Client: A leucine on a loop of endoribonuclease GhoS stands out, with two helices of my minibinder gathered around it.

The target sequence is MSQSATTCFVVTFRYQEEGLADLAKLTGQLTLQGFVTSVADENGVPHELGSNSFALITPLDQEDVRQLAQKLGQVALGKAPEADIVTYEDYVKRLHTDT

My starting design is SRESAERFVRRLMRELLDLFRRKRDPDEFIRSLEERLKKRARSEVYEFFIALARSLIEYRKKHPDLSPEELTEAFIRDHRFLFRRLIRYLARNQ

Predicted complex (target, then binder):
Amino acid sequence: MSQSATTCFVVTFRYQEEGLADLAKLTGQLTLQGFVTSVADENGVPHELGSNSFALITPLDQEDVRQLAQKLGQVALGKAPEADIVTYEDYVKRLHTDT
Amino acid sequence: SRESAERFVRRLMRELLDLFRRKRDPDEFIRSLEERLKKRARSEVYEFFIALARSLIEYRKKHPDLSPEELTEAFIRDHRFLFRRLIRYLARNQ
Repeated sequence: MSQSATTCFVVTFRYQEEGLADLAKLTGQLTLQGFVTSVADENGVPHELGSNSFALITPLDQEDVRQLAQKLGQVALGKAPEADIVTYEDYVKRLHTDT
Repeated sequence: SRESAERFVRRLMRELLDLFRRKRDPDEFIRSLEERLKKRARSEVYEFFIALARSLIEYRKKHPDLSPEELTEAFIRDHRFLFRRLIRYLARNQ
């Protein structure tokens, strides 16, 4: 049986210069490190995350994921963006309450 | 129109991937892409495709064992949402 505990975290970035080129740079940096732009539901159907949101399935804890995301964001954007980290489960809860 | 924007994006994407396969040297790849974009794309579209091209170079470095076809398929899968965003952007600004 699998003995490694992993968590799916969703990172959402906030930064001042939100253009398509910046989003492309951010996407490139995060996906190179294993982040994804969609998450499959229980039926295997992929659902795209919101703009500036990326998911990572990882044994790292939340603070390690935050540090990683901010480092990658800084490389992509030239300055460290704000990064909000939640579990995928909490991300989905937020979507339902923010209707 | 959205159909016109989609055709434009598809054409530029095909040209990007064709250059990537033909120009194995990253500097030649980028220069060739810049030349093709220079008179065809507004600044934001230009920078968008340059960012994609640089990411594609890094994908190749990270995955040296993938064929060009496998590499571009993985790249497109990770970036599909961006192309839809670009198409919408272009359709609104026509």

Consultant: That is target Leu20. The binder's third and fourth helices also cover the target helix running through Ala24, Thr27 and Leu32. Every structure and outcome here is a prediction about the interface, with no laboratory measurement behind it. Each round changes the template, the best binder so far.

Client: What about phenylalanine 48 to leucine with arginine 84 to glutamine?

Consultant: Predicted affinity is much lower. Leu48 still meets target Leu20 and Ala24, but with a smaller surface. Neutral Gln84 loses the salt bridge to target Glu48, although binder Arg80 forms one instead.

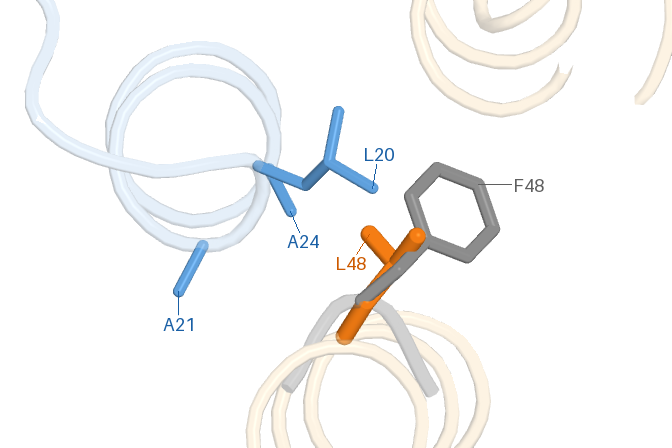
Phenylalanine 48 to leucine near target Leu20 and Ala24, with the old side chain gray, the new orange and target residues blue. Here and below, any dashes link polar atoms that lie close in one sampled model; the discussion ignores those that don't recur across predictions.

Client: Histidine 79 to valine and leucine 82 to phenylalanine?

Consultant: This underperforms badly in silico. Both original residues lie against target Thr27, with Leu82 also reaching Leu23 and Ala24. The variant cannot be placed reliably, so crowding by the ring is only a guess.

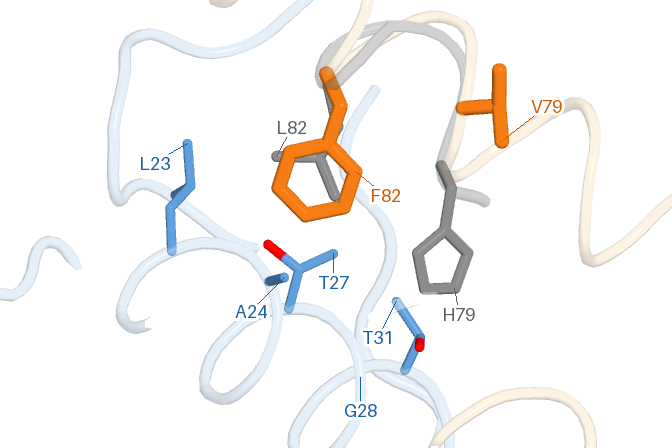
Leucine 82 to phenylalanine and histidine 79 to valine near target Leu23, Ala24 and Thr27.

Client: Phenylalanine 48 and leucine 82, both to isoleucine?

Consultant: Predicted binding is sharply reduced. Ile48 trades target Ala24 for Ala21, and Ile82 loses Thr27. Branching near the backbone may fit this helix face poorly.

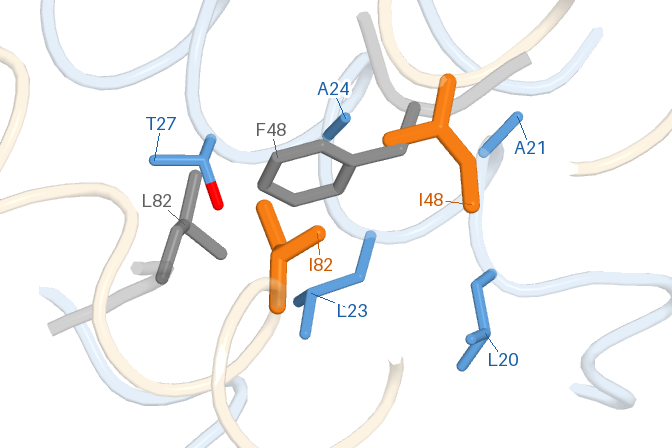
Isoleucine replacing Phe48 and Leu82 near target Leu20, Leu23 and Ala24.

Client: Arginine 21 to alanine and serine 55 to asparagine?

Consultant: That is expected to be a stronger binder, and both changes enter the template. Ser55 only grazes the target, whereas the longer Asn55 hydrogen-bonds to its Ala24 backbone and covers Gly28, where no side chain obstructs it. Binder position 21, on the first helix, makes no lasting contact, so Asn55 is the likelier cause, though not isolated.

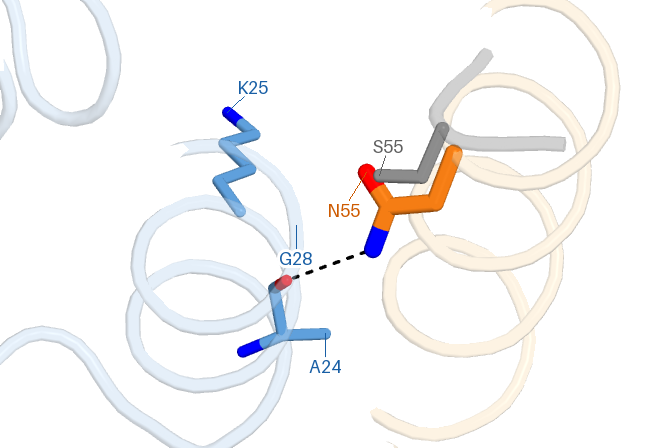
Serine 55 to asparagine near target Ala24 and Gly28.

Client: Glutamate 44 to lysine, alanine 51 to methionine and leucine 86 to tyrosine?

Consultant: Predicted affinity falls steeply, and no dependable pose emerges. Ala51 sits close to target Ala21, Ala24 and Lys25, while Leu86 rests on Leu20. Larger residues might not fit there.

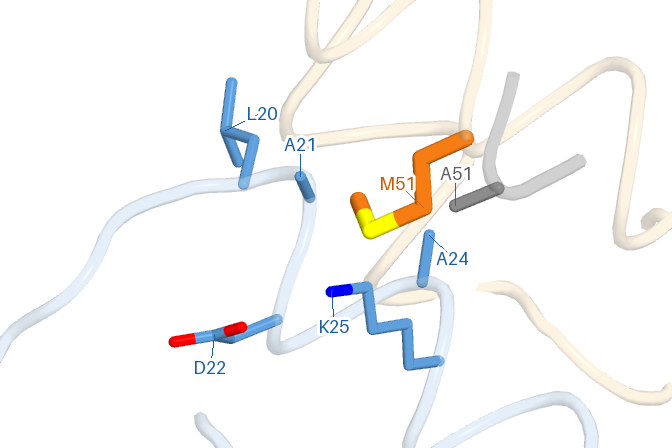
Alanine 51 to methionine, overlaid on the template's pose, near target Ala21, Ala24 and Lys25.

Client: Glutamate 44 to serine, phenylalanine 81 to asparagine and leucine 82 to tyrosine?

Consultant: This is expected to be a far weaker binder. Asn81 gives up the ring's packing on target Leu23, Thr27, Thr37 and Glu48, hydrogen-bonding to the Leu49 backbone instead. Tyr82 keeps leucine's partners, but its bulk may displace binder Asn55, which leaves target Gly28.

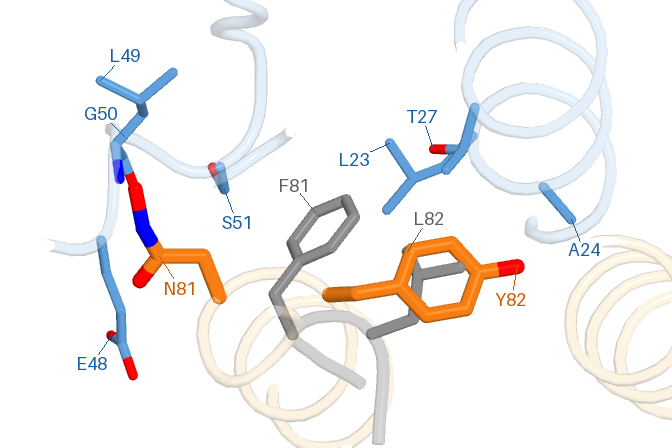
Phenylalanine 81 to asparagine and leucine 82 to tyrosine near target Leu23, Thr27 and Leu49.

Client: Glutamate 47 to lysine, phenylalanine 48 to methionine and tyrosine 59 to asparagine?

Consultant: Predicted binding is essentially unchanged, so the template stays. Met48 keeps target Leu20 but loses Ala24, and Asn59 loses Thr31 and Leu32. New contacts may compensate: binder Leu52 reaches Ala24, and Lys62 bonds to the Leu32 backbone.

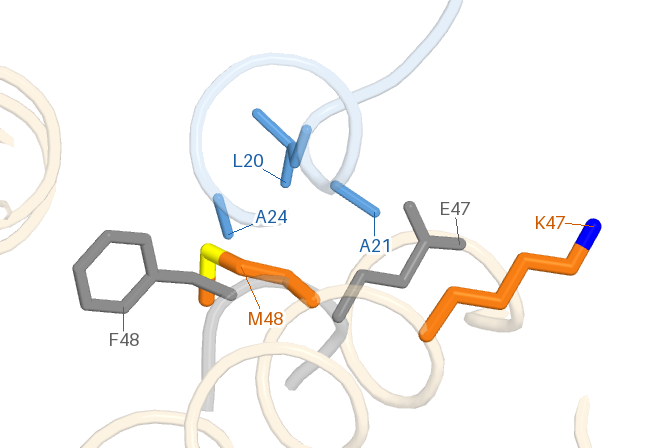
Phenylalanine 48 to methionine and glutamate 47 to lysine near target Leu20, Ala21 and Ala24.

Client: Phenylalanine 48 to leucine, leucine 52 to serine and arginine 80 to phenylalanine?

Consultant: These are expected to reduce affinity greatly. Leu48 holds target Leu20 but loses Ala24, and small, polar Ser52 is poorly suited to fill in. Position 80 has no stable contact either way.

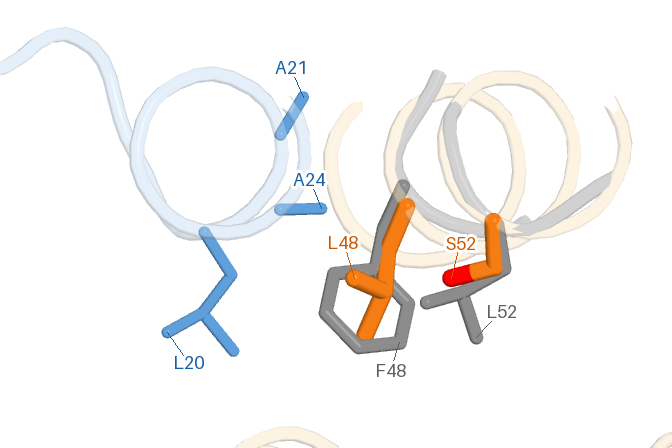
Phenylalanine 48 to leucine and leucine 52 to serine near target Leu20 and Ala24.

Client: Glutamate 47 to aspartate, tyrosine 59 to glutamine and arginine 77 to tyrosine?

Consultant: The variant underperforms in silico. Gln59 keeps target Leu32 but drops the hydrogen bond to Thr31, while Tyr77 gains one to Ser38. Since Asn59 is tolerated, the losses of binder Asn55's backbone bond and some Phe81 packing may matter more.

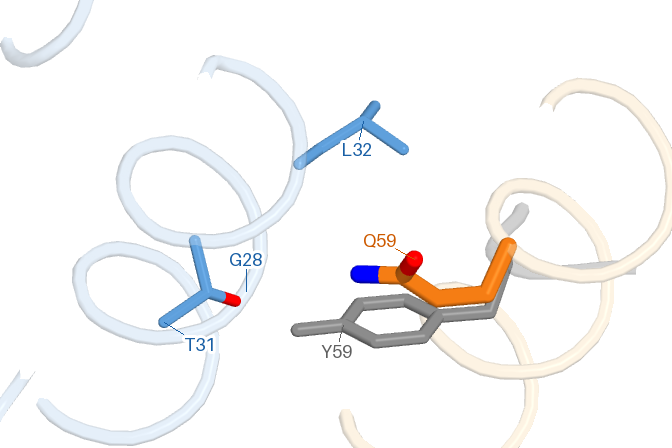
Tyrosine 59 to glutamine near target Thr31 and Leu32.

Client: Glutamate 58 to glutamine, arginine 77 to glutamate and arginine 85 to serine?

Consultant: Predicted affinity is about the same, and nothing carries forward. Gln58 settles against target Leu32, while short Ser85 loses arginine's hydrogen bond to Ser51. These may offset each other.

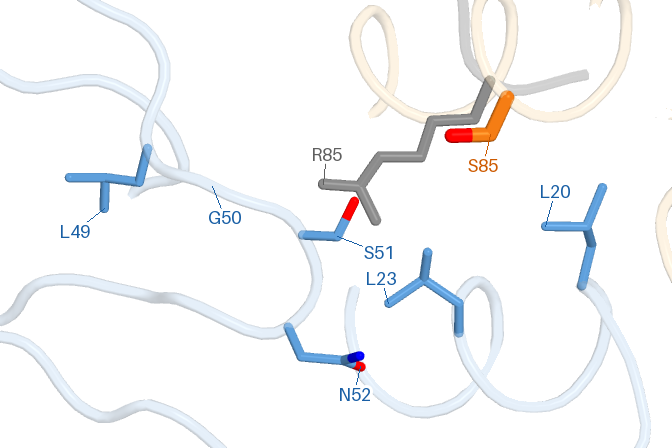
Arginine 85 to serine near target Leu20 and Ser51.

Client: Aspartate 78 to tyrosine, phenylalanine 81 to asparagine and leucine 82 to proline?

Consultant: This outperforms the template in silico and replaces it. Asp78 touches target Thr31 and bonds through its backbone to Thr37; the broad Tyr78 ring instead lies across Thr31, Val36 and Thr37. Asn81 shifts to target Ser51, and compact Pro82 keeps Leu23 and Ala24. Asn81 also appears in an earlier losing variant, so its neighbours probably matter, but no change earns sole credit.

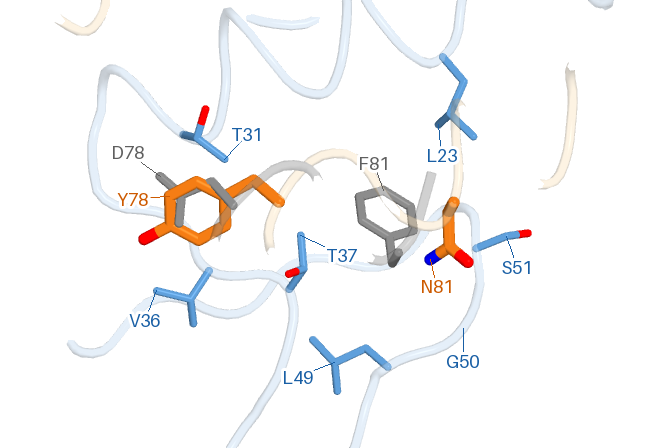
Phenylalanine 81 to asparagine and aspartate 78 to tyrosine near target Thr31, Val36, Thr37 and Ser51.

Client: Tyrosine 46 to valine and asparagine 55 to aspartate?

Consultant: Predicted binding is reduced. Asp55 still covers target Gly28 but loses the Ala24 backbone bond, plausibly because a carboxylate cannot donate hydrogen to a carbonyl. Position 46 stays off the interface.

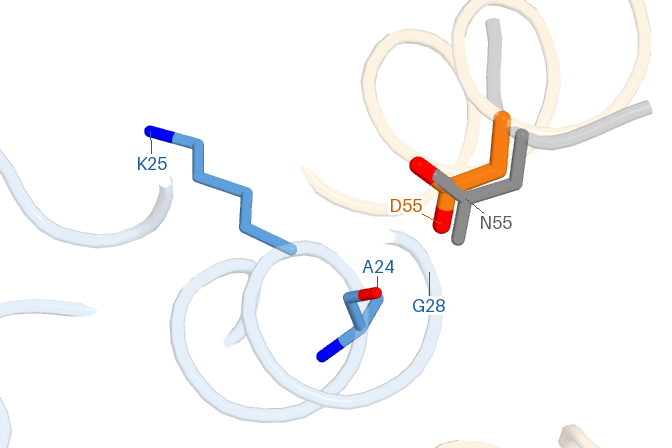
Asparagine 55 to aspartate near target Ala24 and Gly28.

Client: Glutamate 44 to lysine and tyrosine 89 to glutamate?

Consultant: Expect a weaker binder. Both positions still touch target Leu20, so the contacts don't explain it. Glutamate may cover leucine less well than an aromatic ring.

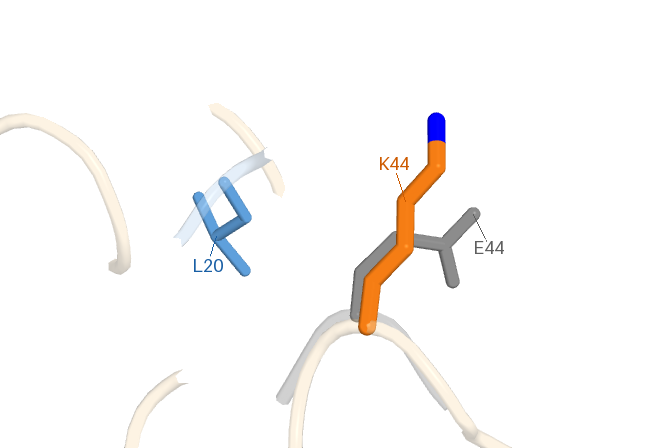
Glutamate 44 to lysine beside target Leu20.

Client: Glutamate 44 to leucine and glutamate 58 to isoleucine?

Consultant: Predicted affinity is far lower. They still meet target Leu20 and Leu32, respectively, so greasier side chains do not automatically help. Binder Lys62 loses its Leu32 backbone bond while Tyr59 regains Thr31, which hardly explains so large a drop.

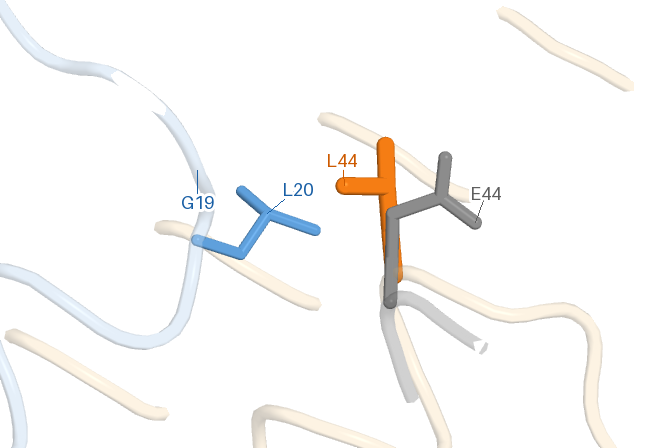
Glutamate 44 to leucine near target Gly19 and Leu20.

Client: Isoleucine 50 to methionine, asparagine 55 to aspartate and lysine 62 to alanine?

Consultant: These are expected to reduce affinity. Asp55 again loses the backbone bond to target Ala24, and Ala62 is too short for lysine's bond and packing at Leu32. Position 50 remains out of contact.

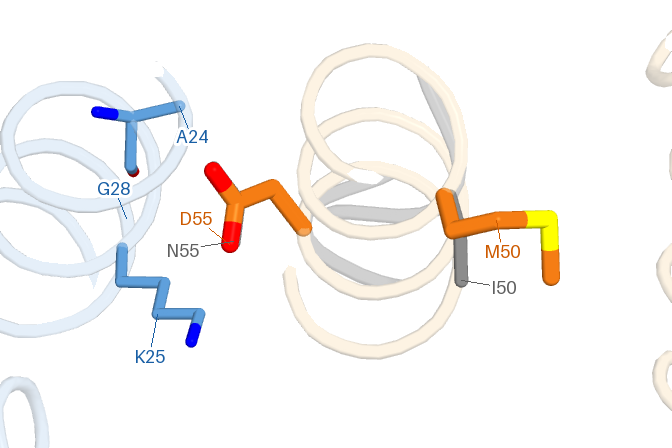
Asparagine 55 to aspartate and isoleucine 50 to methionine, with target Ala24 and Gly28.

Client: Glutamate 44 to arginine, leucine 52 to lysine and glutamate 58 to alanine?

Consultant: This underperforms heavily in silico. The glutamates rest on target Leu20 and Leu32, and Leu52 brushes Ala24. The variant's placement is too uncertain to read, though burying a charge at 52 could be costly.

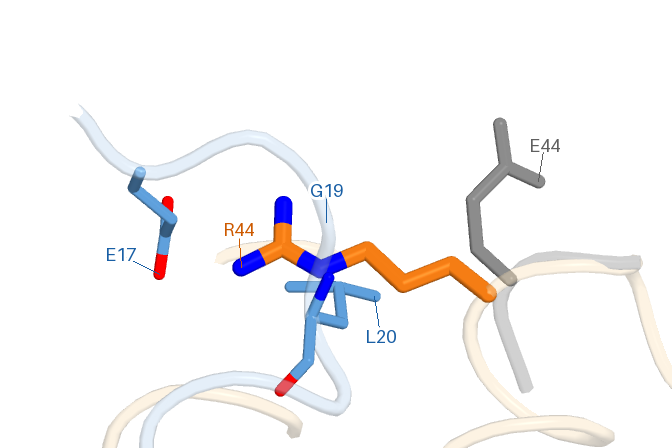
Glutamate 44 to arginine, overlaid on the template's pose, near target Glu17 and Leu20.

Client: Glutamate 47 to glutamine, asparagine 55 to glutamine and glutamate 58 to aspartate?

Consultant: Predicted binding is greatly reduced. The longer Gln55 moves its hydrogen bond from target Ala24 to Gly28 and reaches Leu32, which binder Asp58 and Lys62 both leave. Side-chain length seems important here.

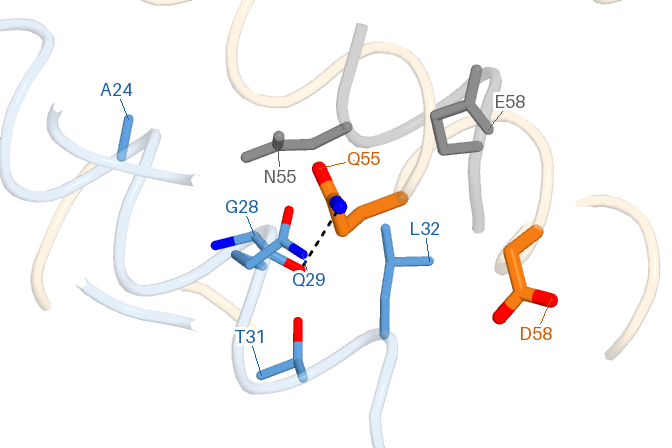
Asparagine 55 to glutamine and glutamate 58 to aspartate near target Ala24, Gly28 and Leu32.

Client: Which design comes out best?

Consultant: The template carrying Ala21, Asn55, Tyr78, Asn81 and Pro82. It has a confidently modelled interface and is expected to be a much stronger binder than the start.

Its sequence is SRESAERFVRRLMRELLDLFARKRDPDEFIRSLEERLKKRARSEVYEFFIALARNLIEYRKKHPDLSPEELTEAFIRYHRNPFRRLIRYLARNQ

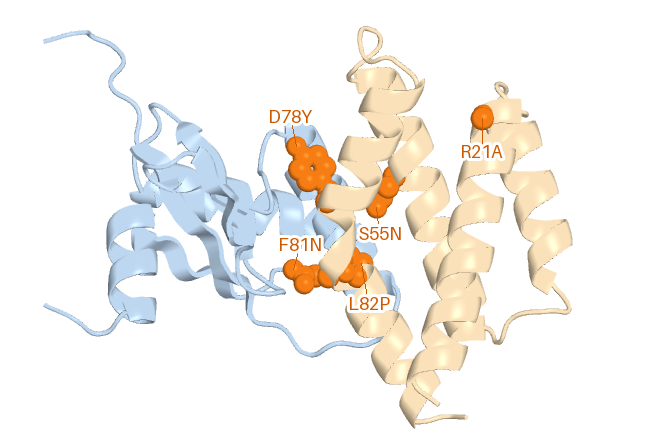
The final complex, with the target pale blue, the binder pale orange and side chains differing from the start as orange spheres.

Client: So what does this target want?

Consultant: The predictions favor binder Phe48 and Tyr89 covering target Leu20, with Glu44 alongside. They favor Asn55 bonding to the target's Ala24 backbone, and long side chains, Glu58 and Lys62, at its Leu32. On the fourth helix, they favor aromatic Tyr78 over target Thr31, Val36 and Thr37, together with Asn81 and compact Pro82, while His79 covers Thr27. Binder Arg80 and Arg84 pair with target Glu48, and Arg85 with Glu17.

They disfavor leucine or isoleucine at binder position 48, aromatic rings at 82, aspartate or glutamine at 55, and replacing Glu44. Every round combines changes, so each preference remains an inference.